Designing a minibinder against a Thiothrix PIN family toxin

The target was the PIN family toxin component of a toxin-antitoxin system from Thiothrix.

Target sequence: MNQEKKRVIFDTNALISAVIKPDSFPSFVFEYAKTHEHLFYSSATLAELRRVVDLPKFETYRRRFGDNREGFFLSYQEQATEANPAFTVTDCRDKDDNKFLALALSVDAEIIVSGDSDLLVLNPYQNIRILTIRQYAQDRGLAD

Starting binder sequence: QDDEFTHREALRIIAAIMRGEFESRGLDPTDEEGIEYLRKHAKKIAKDLSDEDIEEILKLLLQ

Here is the predicted structure of the unmutated complex.
């Protein structure tokens, strides 16, 4: 199925789900997105991802499933575009999530893929859809 | 709970990924070169693919 690429942003929780467990639904969906969408991150969102993925609570996953961090970051930064908004927003109840909204506005994103209820409740944010991983997959014809 | 998906959904997603790879590289799934690429590189996406799984992915690519 050949679909037109969309401008897409994944929040930190969605990306953590993809990196910590290979051969999982989030991992496969993100792998699809890397090759079929225009992905964006900012220096701020990348820094948050690095800080969160390095948390000790994920060491159990790394011991069980292998340490996928370096390959993930190399691939993500190679295939996605860095953009840094010149402005901020305050629309999200969780202040740490506003950087995803600002990024999305700055690149004219079509979709934010999120596992965070504070972002999801804002759907639609202007013309931007905010979808769970499964909802994104359904939108792209990958899941029922 | 969001981690739960069917084997069919997994193969569908893998086929979609491989279709993008085929398009970018100019490969054809009816061609021996394309089939060999599929066998070699689908397992980089998912570790536990059987030969039957590879054949199903090929079938999906031909749709």
């Amino acid at each position: 199925m050949n679909q037109e690429k969309k401008r897409v942003i994944f929040d930190t929780n969605a990306l953590i789900s993809a990196v910590i467990k290979p051969d999982s639904f989030p991992s496969f969906v993100f792998e699809y997105a890397k090759t079929h969408e225009h992905l964006f991150y900012s220096s701020a969102t990348l820094a948050e991802l690095r800080r969160v993925v390095d948390l000790p609570k994920f060491e159990t996953y790394r011991r069980r499933f292998g340490d996928n961090r370096e390959g993930f970051f190399l691939s993500y930064q190679e295939q996605a575009t860095e953009a840094n908004p010149a402005f901020t927003v305050t629309d999200c109840r969780d202040k740490d999530d506003n950087k995803f909204l600002a990024l999305a506005l700055s690149v004219d994103a079509e979709i934010i893929v999120s596992g965070d209820s504070d972002l999801l409740v804002l759907n639609p944010y202007q013309n931007i859809r905010i979808l769970t991983i499964r909802q994104y997959a359904q939108d792209r014809g990958l899941a029922d | 709970q969001d981690d739960e998906f069917t084997h069919r959904e997994a193969l569908r997603i893998i086929a979609a990924i491989m279709r993008g790879e085929f398009e970018s590289r100019g490969l054809d799934p009816t061609d021996e070169e394309g089939i060999e690429y599929l066998r070699k590189h689908a397992k980089k996406i998912a570790k536990d693919l059987s030969d039957e799984d590879i054949e199903e992915i090929l079938k999906l690519l031909l749709q």

All structures and binding outcomes described here were predicted by computation, and none was measured.

The mutant I17V+E21R+I45V left predicted binding about unchanged from its parent, the starting design, and was not kept. In the parent, binder I17 lay against target E31 and Y32, binder I45 against target F28, and binder E21 just reached target T35. The mutant could not be placed reliably, so its contacts were unknown.

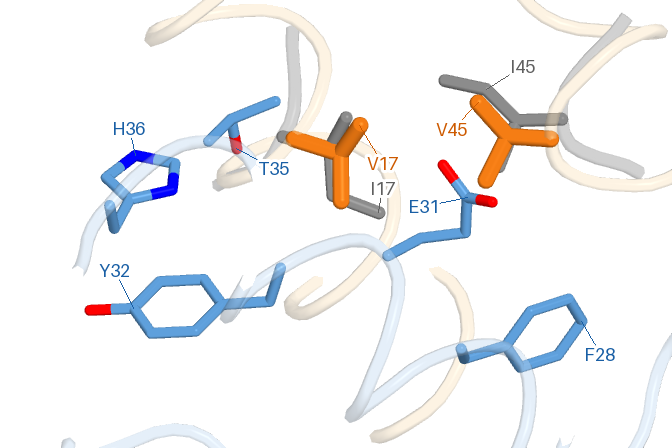
I17V and I45V near target F28, E31 and Y32, with old side chains in gray, new ones in orange and target residues in blue. Only one of the repeated predictions is pictured each time, with dashes for its possible hydrogen bonds; the text counts only contacts that most of the models share.

I45V+K47S ranked about level with the parent, which stayed in place. The mutations shortened a side chain resting on target F28 and replaced a lysine that grazed target D23, but the modelled complex was too uncertain to interpret.

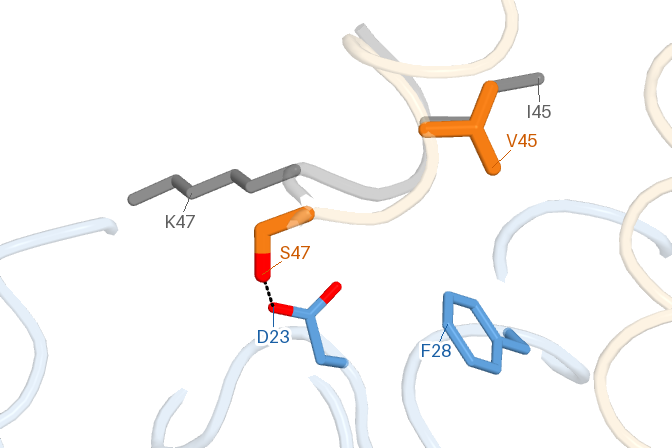
I45V and K47S beside target D23 and F28.

With E21R+I45V+K47S, predicted affinity rose, and this became the parent. Binder R21 formed a salt bridge with target E31. Binder S47 hydrogen-bonded to target D23 through both backbone and side chain, while the smaller binder V45 only brushed target F28. Adding arginine was the sole difference from the previous mutant, yet it had brought no gain alongside I17V+I45V, so the two new polar anchors may have worked together.

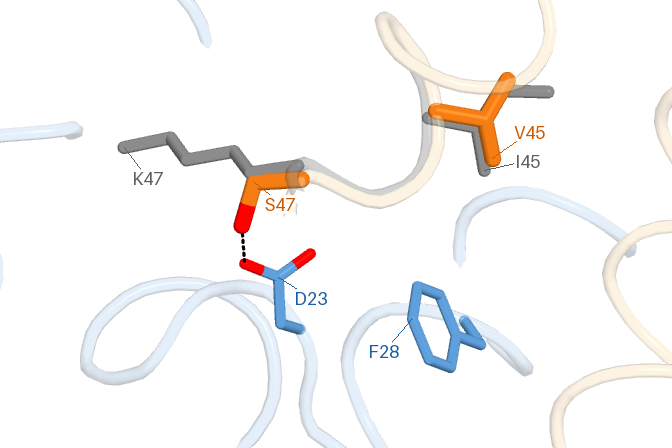
I45V and K47S with target D23 and F28.

A10L+I17V+D48K was favored by the calculation and carried forward. Binder L10 rested against target F28, which alanine had scarcely reached. Binder V17 kept the contacts with target E31 and Y32, and binder position 48 had no lasting contact before or after. Better burial of the aromatic ring was a plausible cause, though the leucine was not tested alone.

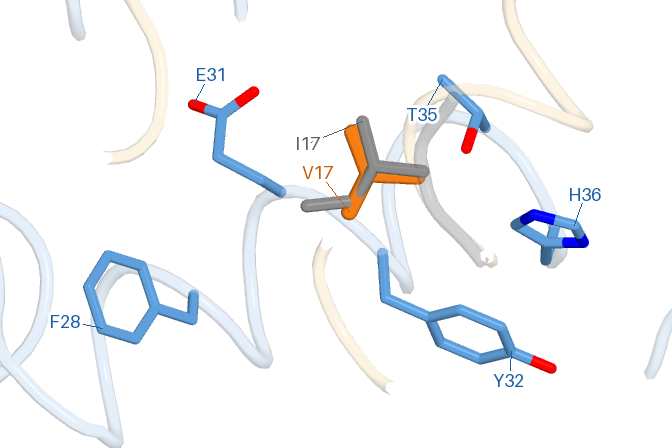
I17V among target F28, E31, Y32, T35 and H36.

For D3W+E23L+A46F, predicted affinity fell, and the parent was retained. Binder W3 reached target S17, I20, K21 and S24, whereas aspartate had only skimmed target F25 and P26. However, binder L23 gave up a hydrogen bond to target N2, and binder F46 extended onto target D23, which lost its hydrogen bonds to binder S47. The added packing apparently did not repay the lost polar contacts.

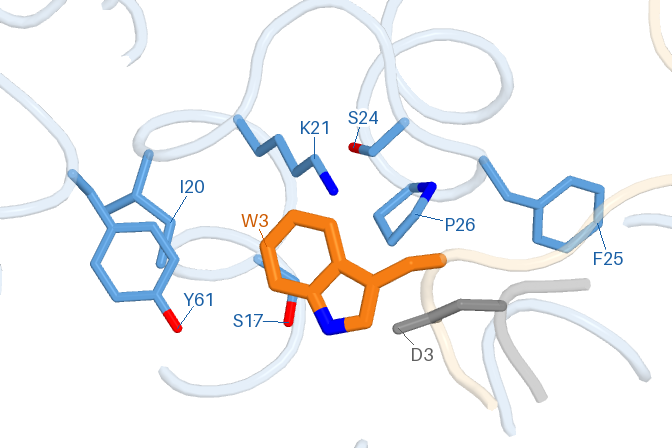
D3W near target S17, I20, K21 and S24.

R12N+I13M ranked far worse and was dropped. In the parent, binder R12 paired with target D144 and held target L142 by packing and a backbone hydrogen bond, while binder I13 sat among target F25, F28 and L142. No reliable complex emerged for the mutant. Asparagine lacks arginine's reach and charge, and methionine is more flexible than isoleucine, so either could have been responsible.

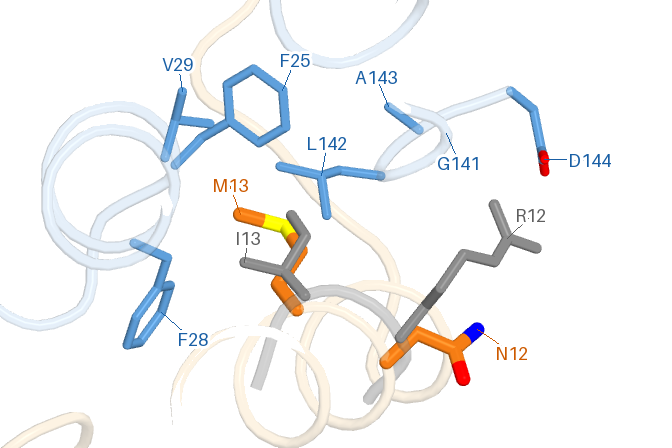
R12N and I13M with target F25, F28, L142 and D144.

L10A+I13M greatly reduced predicted binding and was discarded. Both original side chains had covered target F28, and the mutant's position on the target was uncertain. I13M was common to this loss and the previous one, which cast suspicion on methionine, although trimming the leucine could also have mattered.

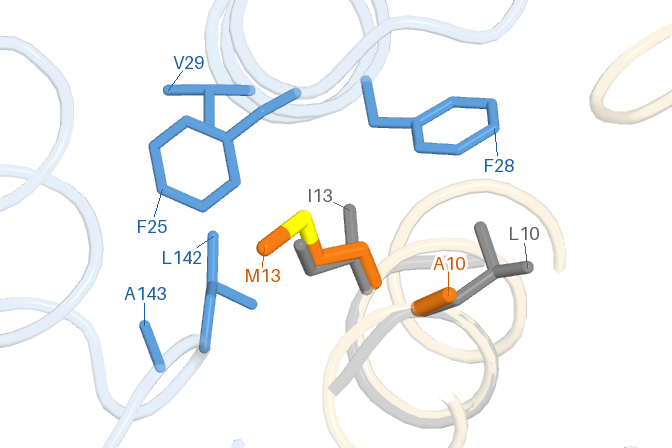
L10A and I13M near target F25, F28 and L142.

S24Q+E55D increased predicted affinity, and both mutations were kept. Binder Q24 lay against target T35, where serine had made no stable contact. Binder position 55 stayed out of the interface, so the longer reach of glutamine was the likelier explanation.

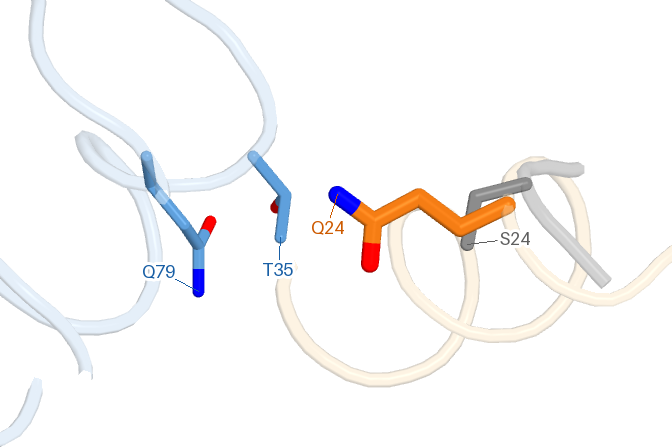
S24Q beside target T35 and Q79.

The single mutation A46I was strongly disfavored by the calculation and was not adopted. Isoleucine touched target F28 as alanine had, and binder V45 now did too. But binder I14 left that ring, binder Q24 left target T35, and binder S47 lost its backbone hydrogen bond to target D23. A bulky, branched residue in this loop seemed to shift how the whole binder sat.

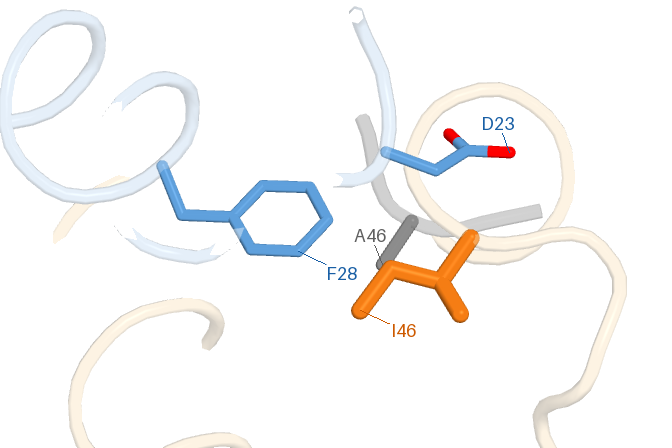
A46I next to target D23 and F28.

E4Q+S47K ranked worse, leaving the parent in place. Binder Q4 preserved the backbone hydrogen bond to target R134. Binder K47 lay along target D23 and kept its backbone bond there, but the serine's side-chain hydrogen bond was gone. This suggested that a short hydroxyl suited the aspartate better than a long, flexible positive charge.

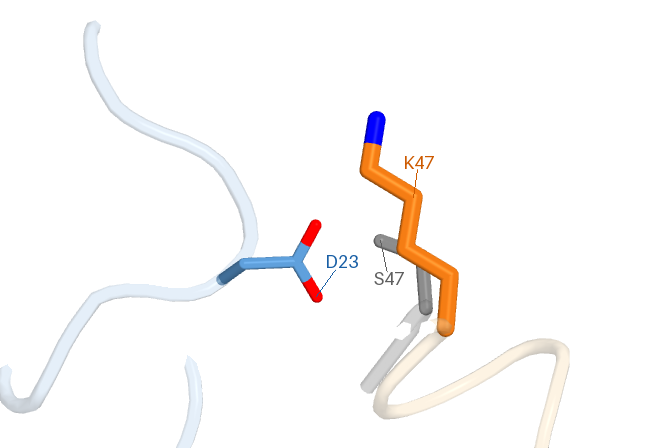
S47K beside target D23.

With E9Q+Q24N+A46Y, predicted affinity fell sharply, and the mutant was set aside. Binder Q9 still hydrogen-bonded to target D144 but lacked glutamate's salt bridge to target R134. Binder E4 also let go of target R134, as did binder R12 of target L142. The shorter binder N24 hardly reached target T35, and binder Y46 spread over target D23 and F28. Lost charge, lost reach and added bulk could all have contributed.

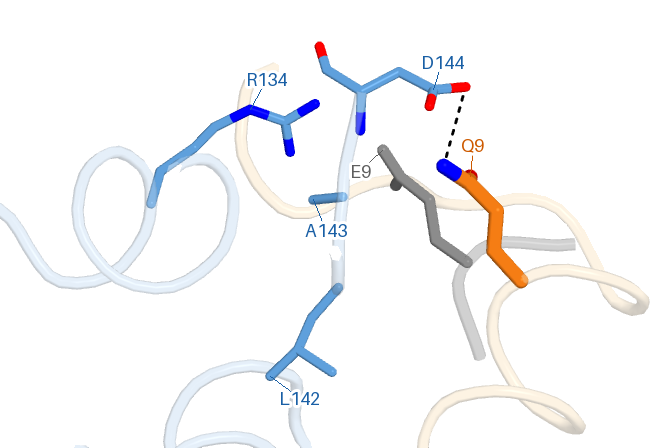
E9Q with target R134, L142, A143 and D144.

F5Y improved predicted binding and joined the parent. Tyrosine kept phenylalanine's aromatic contacts with target F25 and F28. The only new interaction was a distant hydrogen bond from binder Q24 to target Q79, so the local contacts did not explain the gain.

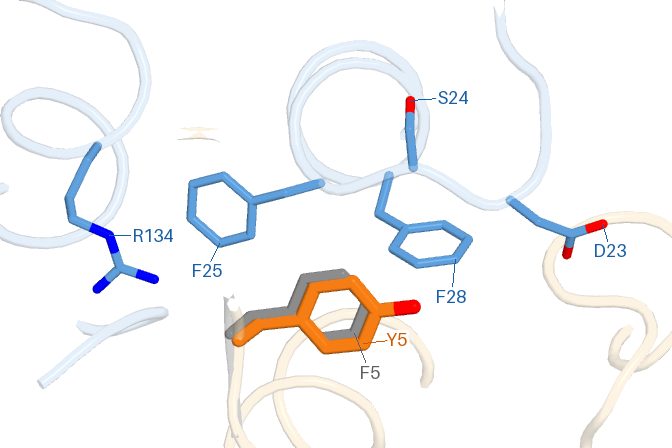
F5Y near target D23, S24, F25 and F28.

K40E+V45I+A46G was disfavored by the calculation and not retained. Binder I45 rested more fully on target F28 than valine had, but binder G46 kept little of alanine's contact with that ring. Binder I14 also left the ring, and binder Q24 lost its bond to target Q79. Binder position 40 had no persistent contact either way. Glycine may have been too small or flexible here, though its effect was not isolated.

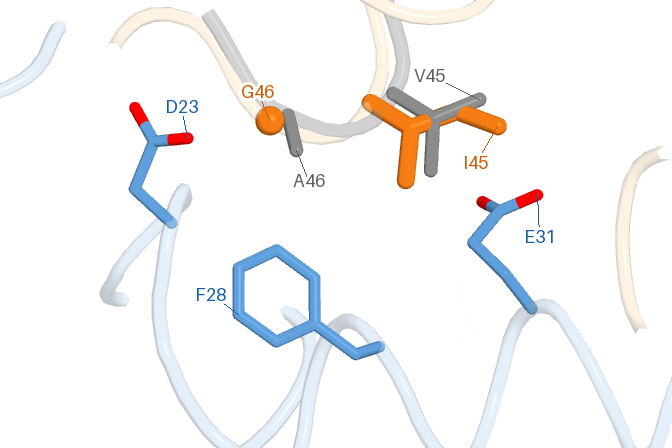
V45I and A46G with target D23, F28 and E31.

For Y5M+A16L+A46V, predicted affinity decreased greatly, and the parent stood. Binder Y5 had lain against target F25 and F28, binder A16 against target Y32, and binder A46 against target F28. The mutant gave no trustworthy arrangement to compare. Removing an aromatic ring while enlarging two small contact residues plausibly spoiled the fit, in line with A46I.

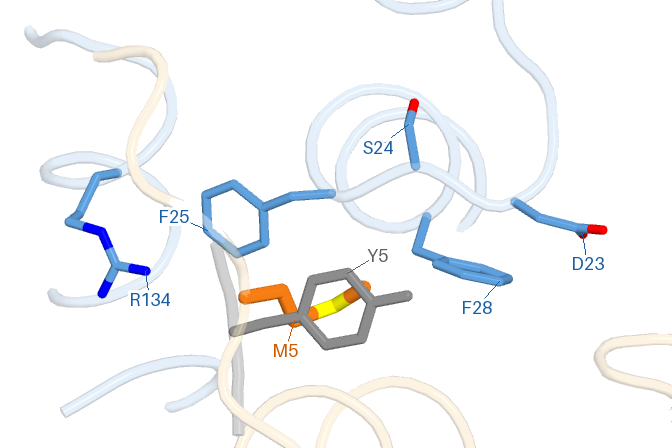
Y5M near target D23, S24, F25 and F28.

F22L+L38V ranked better and became the parent. Neither binder position made a lasting target contact before or after, so the interface offered no explanation. The smaller hydrophobic side chains may have adjusted the binder's internal packing.

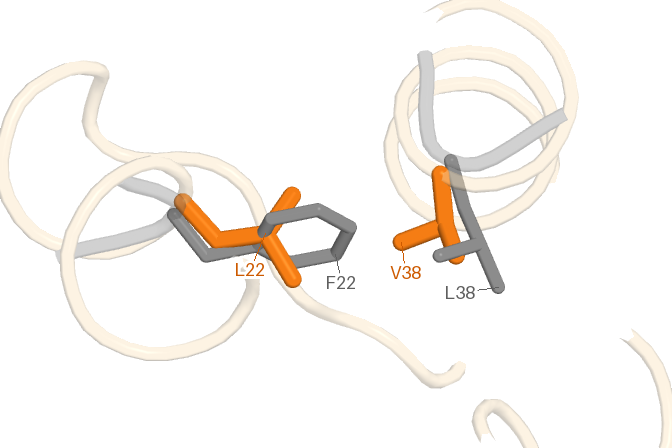
F22L and L38V, with no target residue close enough to draw.

I13N+Q24T caused a steep fall in predicted affinity and was rejected. In the parent, binder I13 occupied the hydrophobic patch of target F25, F28 and L142, and binder Q24 met target T35 and Q79. The mutant could not be positioned with confidence. A polar amide probably suited that patch poorly, and threonine may have been too short to replace glutamine.

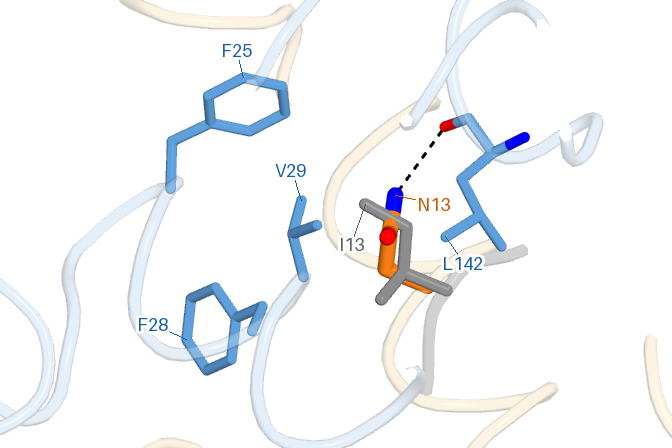
I13N among target F25, F28, V29 and L142.

R8N+L10K ranked far worse and was not carried forward. Binder N8 lost arginine's salt bridge to target D144. Binder K10 still lay on target F28, but brought a charge to a surface that leucine had covered. Binder Y5 gained contacts with target D23 and S24, while binder I14, Q24 and V45 lost theirs with target F28, Q79 and E31, respectively. Either mutation could have driven the loss.

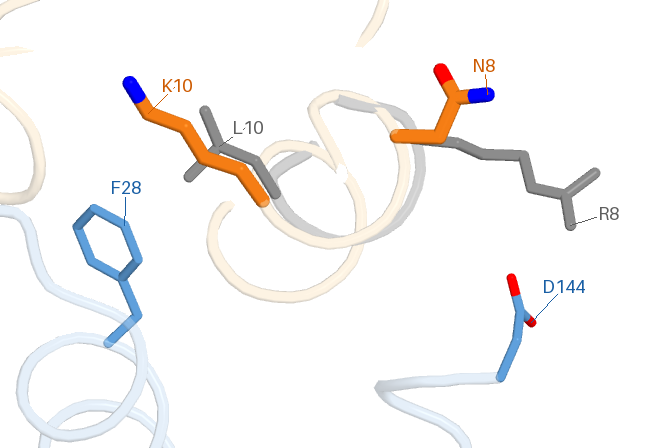
R8N and L10K with target F28 and D144.

With A16E+G20P+R21D, predicted binding was much reduced, and the parent was kept. Binder E16 retained alanine's contacts and added target L142, and binder P20 leaned on target H36, which glycine had only grazed. However, binder D21 lost the salt bridge to target E31, binder Y5 left target F28, and binder Q24 left target T35 and Q79. Acidic residues near a target glutamate and a proline within the helix were both plausible causes.

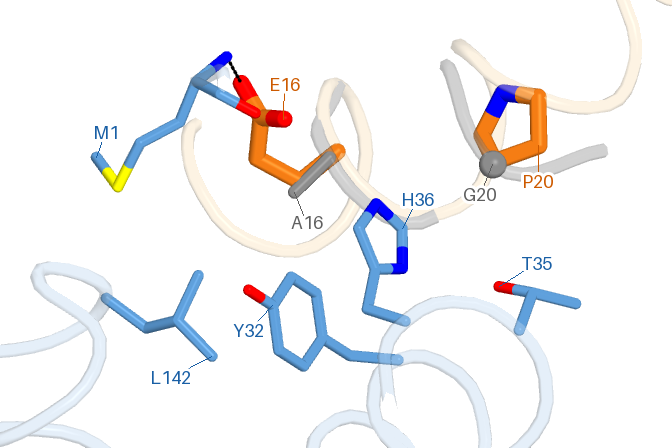
A16E and G20P near target Y32, T35, H36 and L142.

The best design overall carried F5Y+A10L+I17V+E21R+F22L+S24Q+L38V+I45V+K47S+D48K+E55D. It ranked far better than the starting design, and its interface was predicted with confidence.

Final binder sequence: QDDEYTHRELLRIIAAVMRGRLEQRGLDPTDEEGIEYVRKHAKKVASKLSDEDIDEILKLLLQ

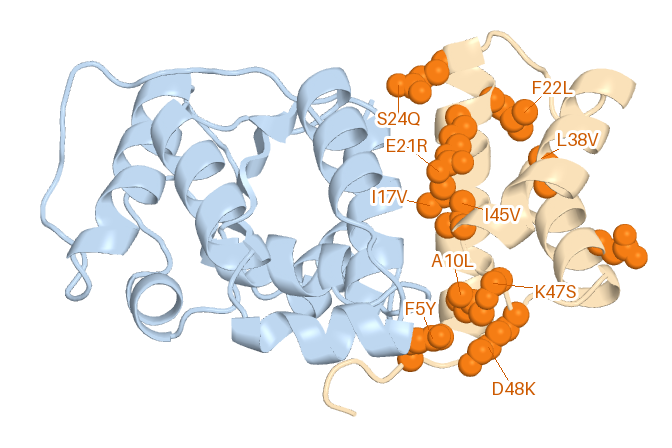
The whole final complex, with the target in pale blue, the binder in pale orange and side chains that differ from the start as orange spheres.

The predictions favored a hydrophobic center built around target F28. The binder covered this ring with aromatic Y5, aliphatic L10, I13 and I14, and small A46, with I13 also reaching target F25 and L142. Compact binder residues A16 and V17 lay against target Y32.

Around that center, the favored designs had complementary polar groups. Binder R8 and R12 paired with target D144, binder E9 with target R134, and binder R21 with target E31. Binder S47 offered a short hydrogen-bonding side chain to target D23, and binder Q24 a longer one to target T35 and Q79.

The clearest thing to avoid was bulk at binder position 46, where every mutant replacing alanine ranked worse, even the one with glycine. The predictions also disfavored mutants that replaced binder I13 or L10, removed the salt-bridging charges, or put proline in the first helix, although those mutations were only tested in combinations.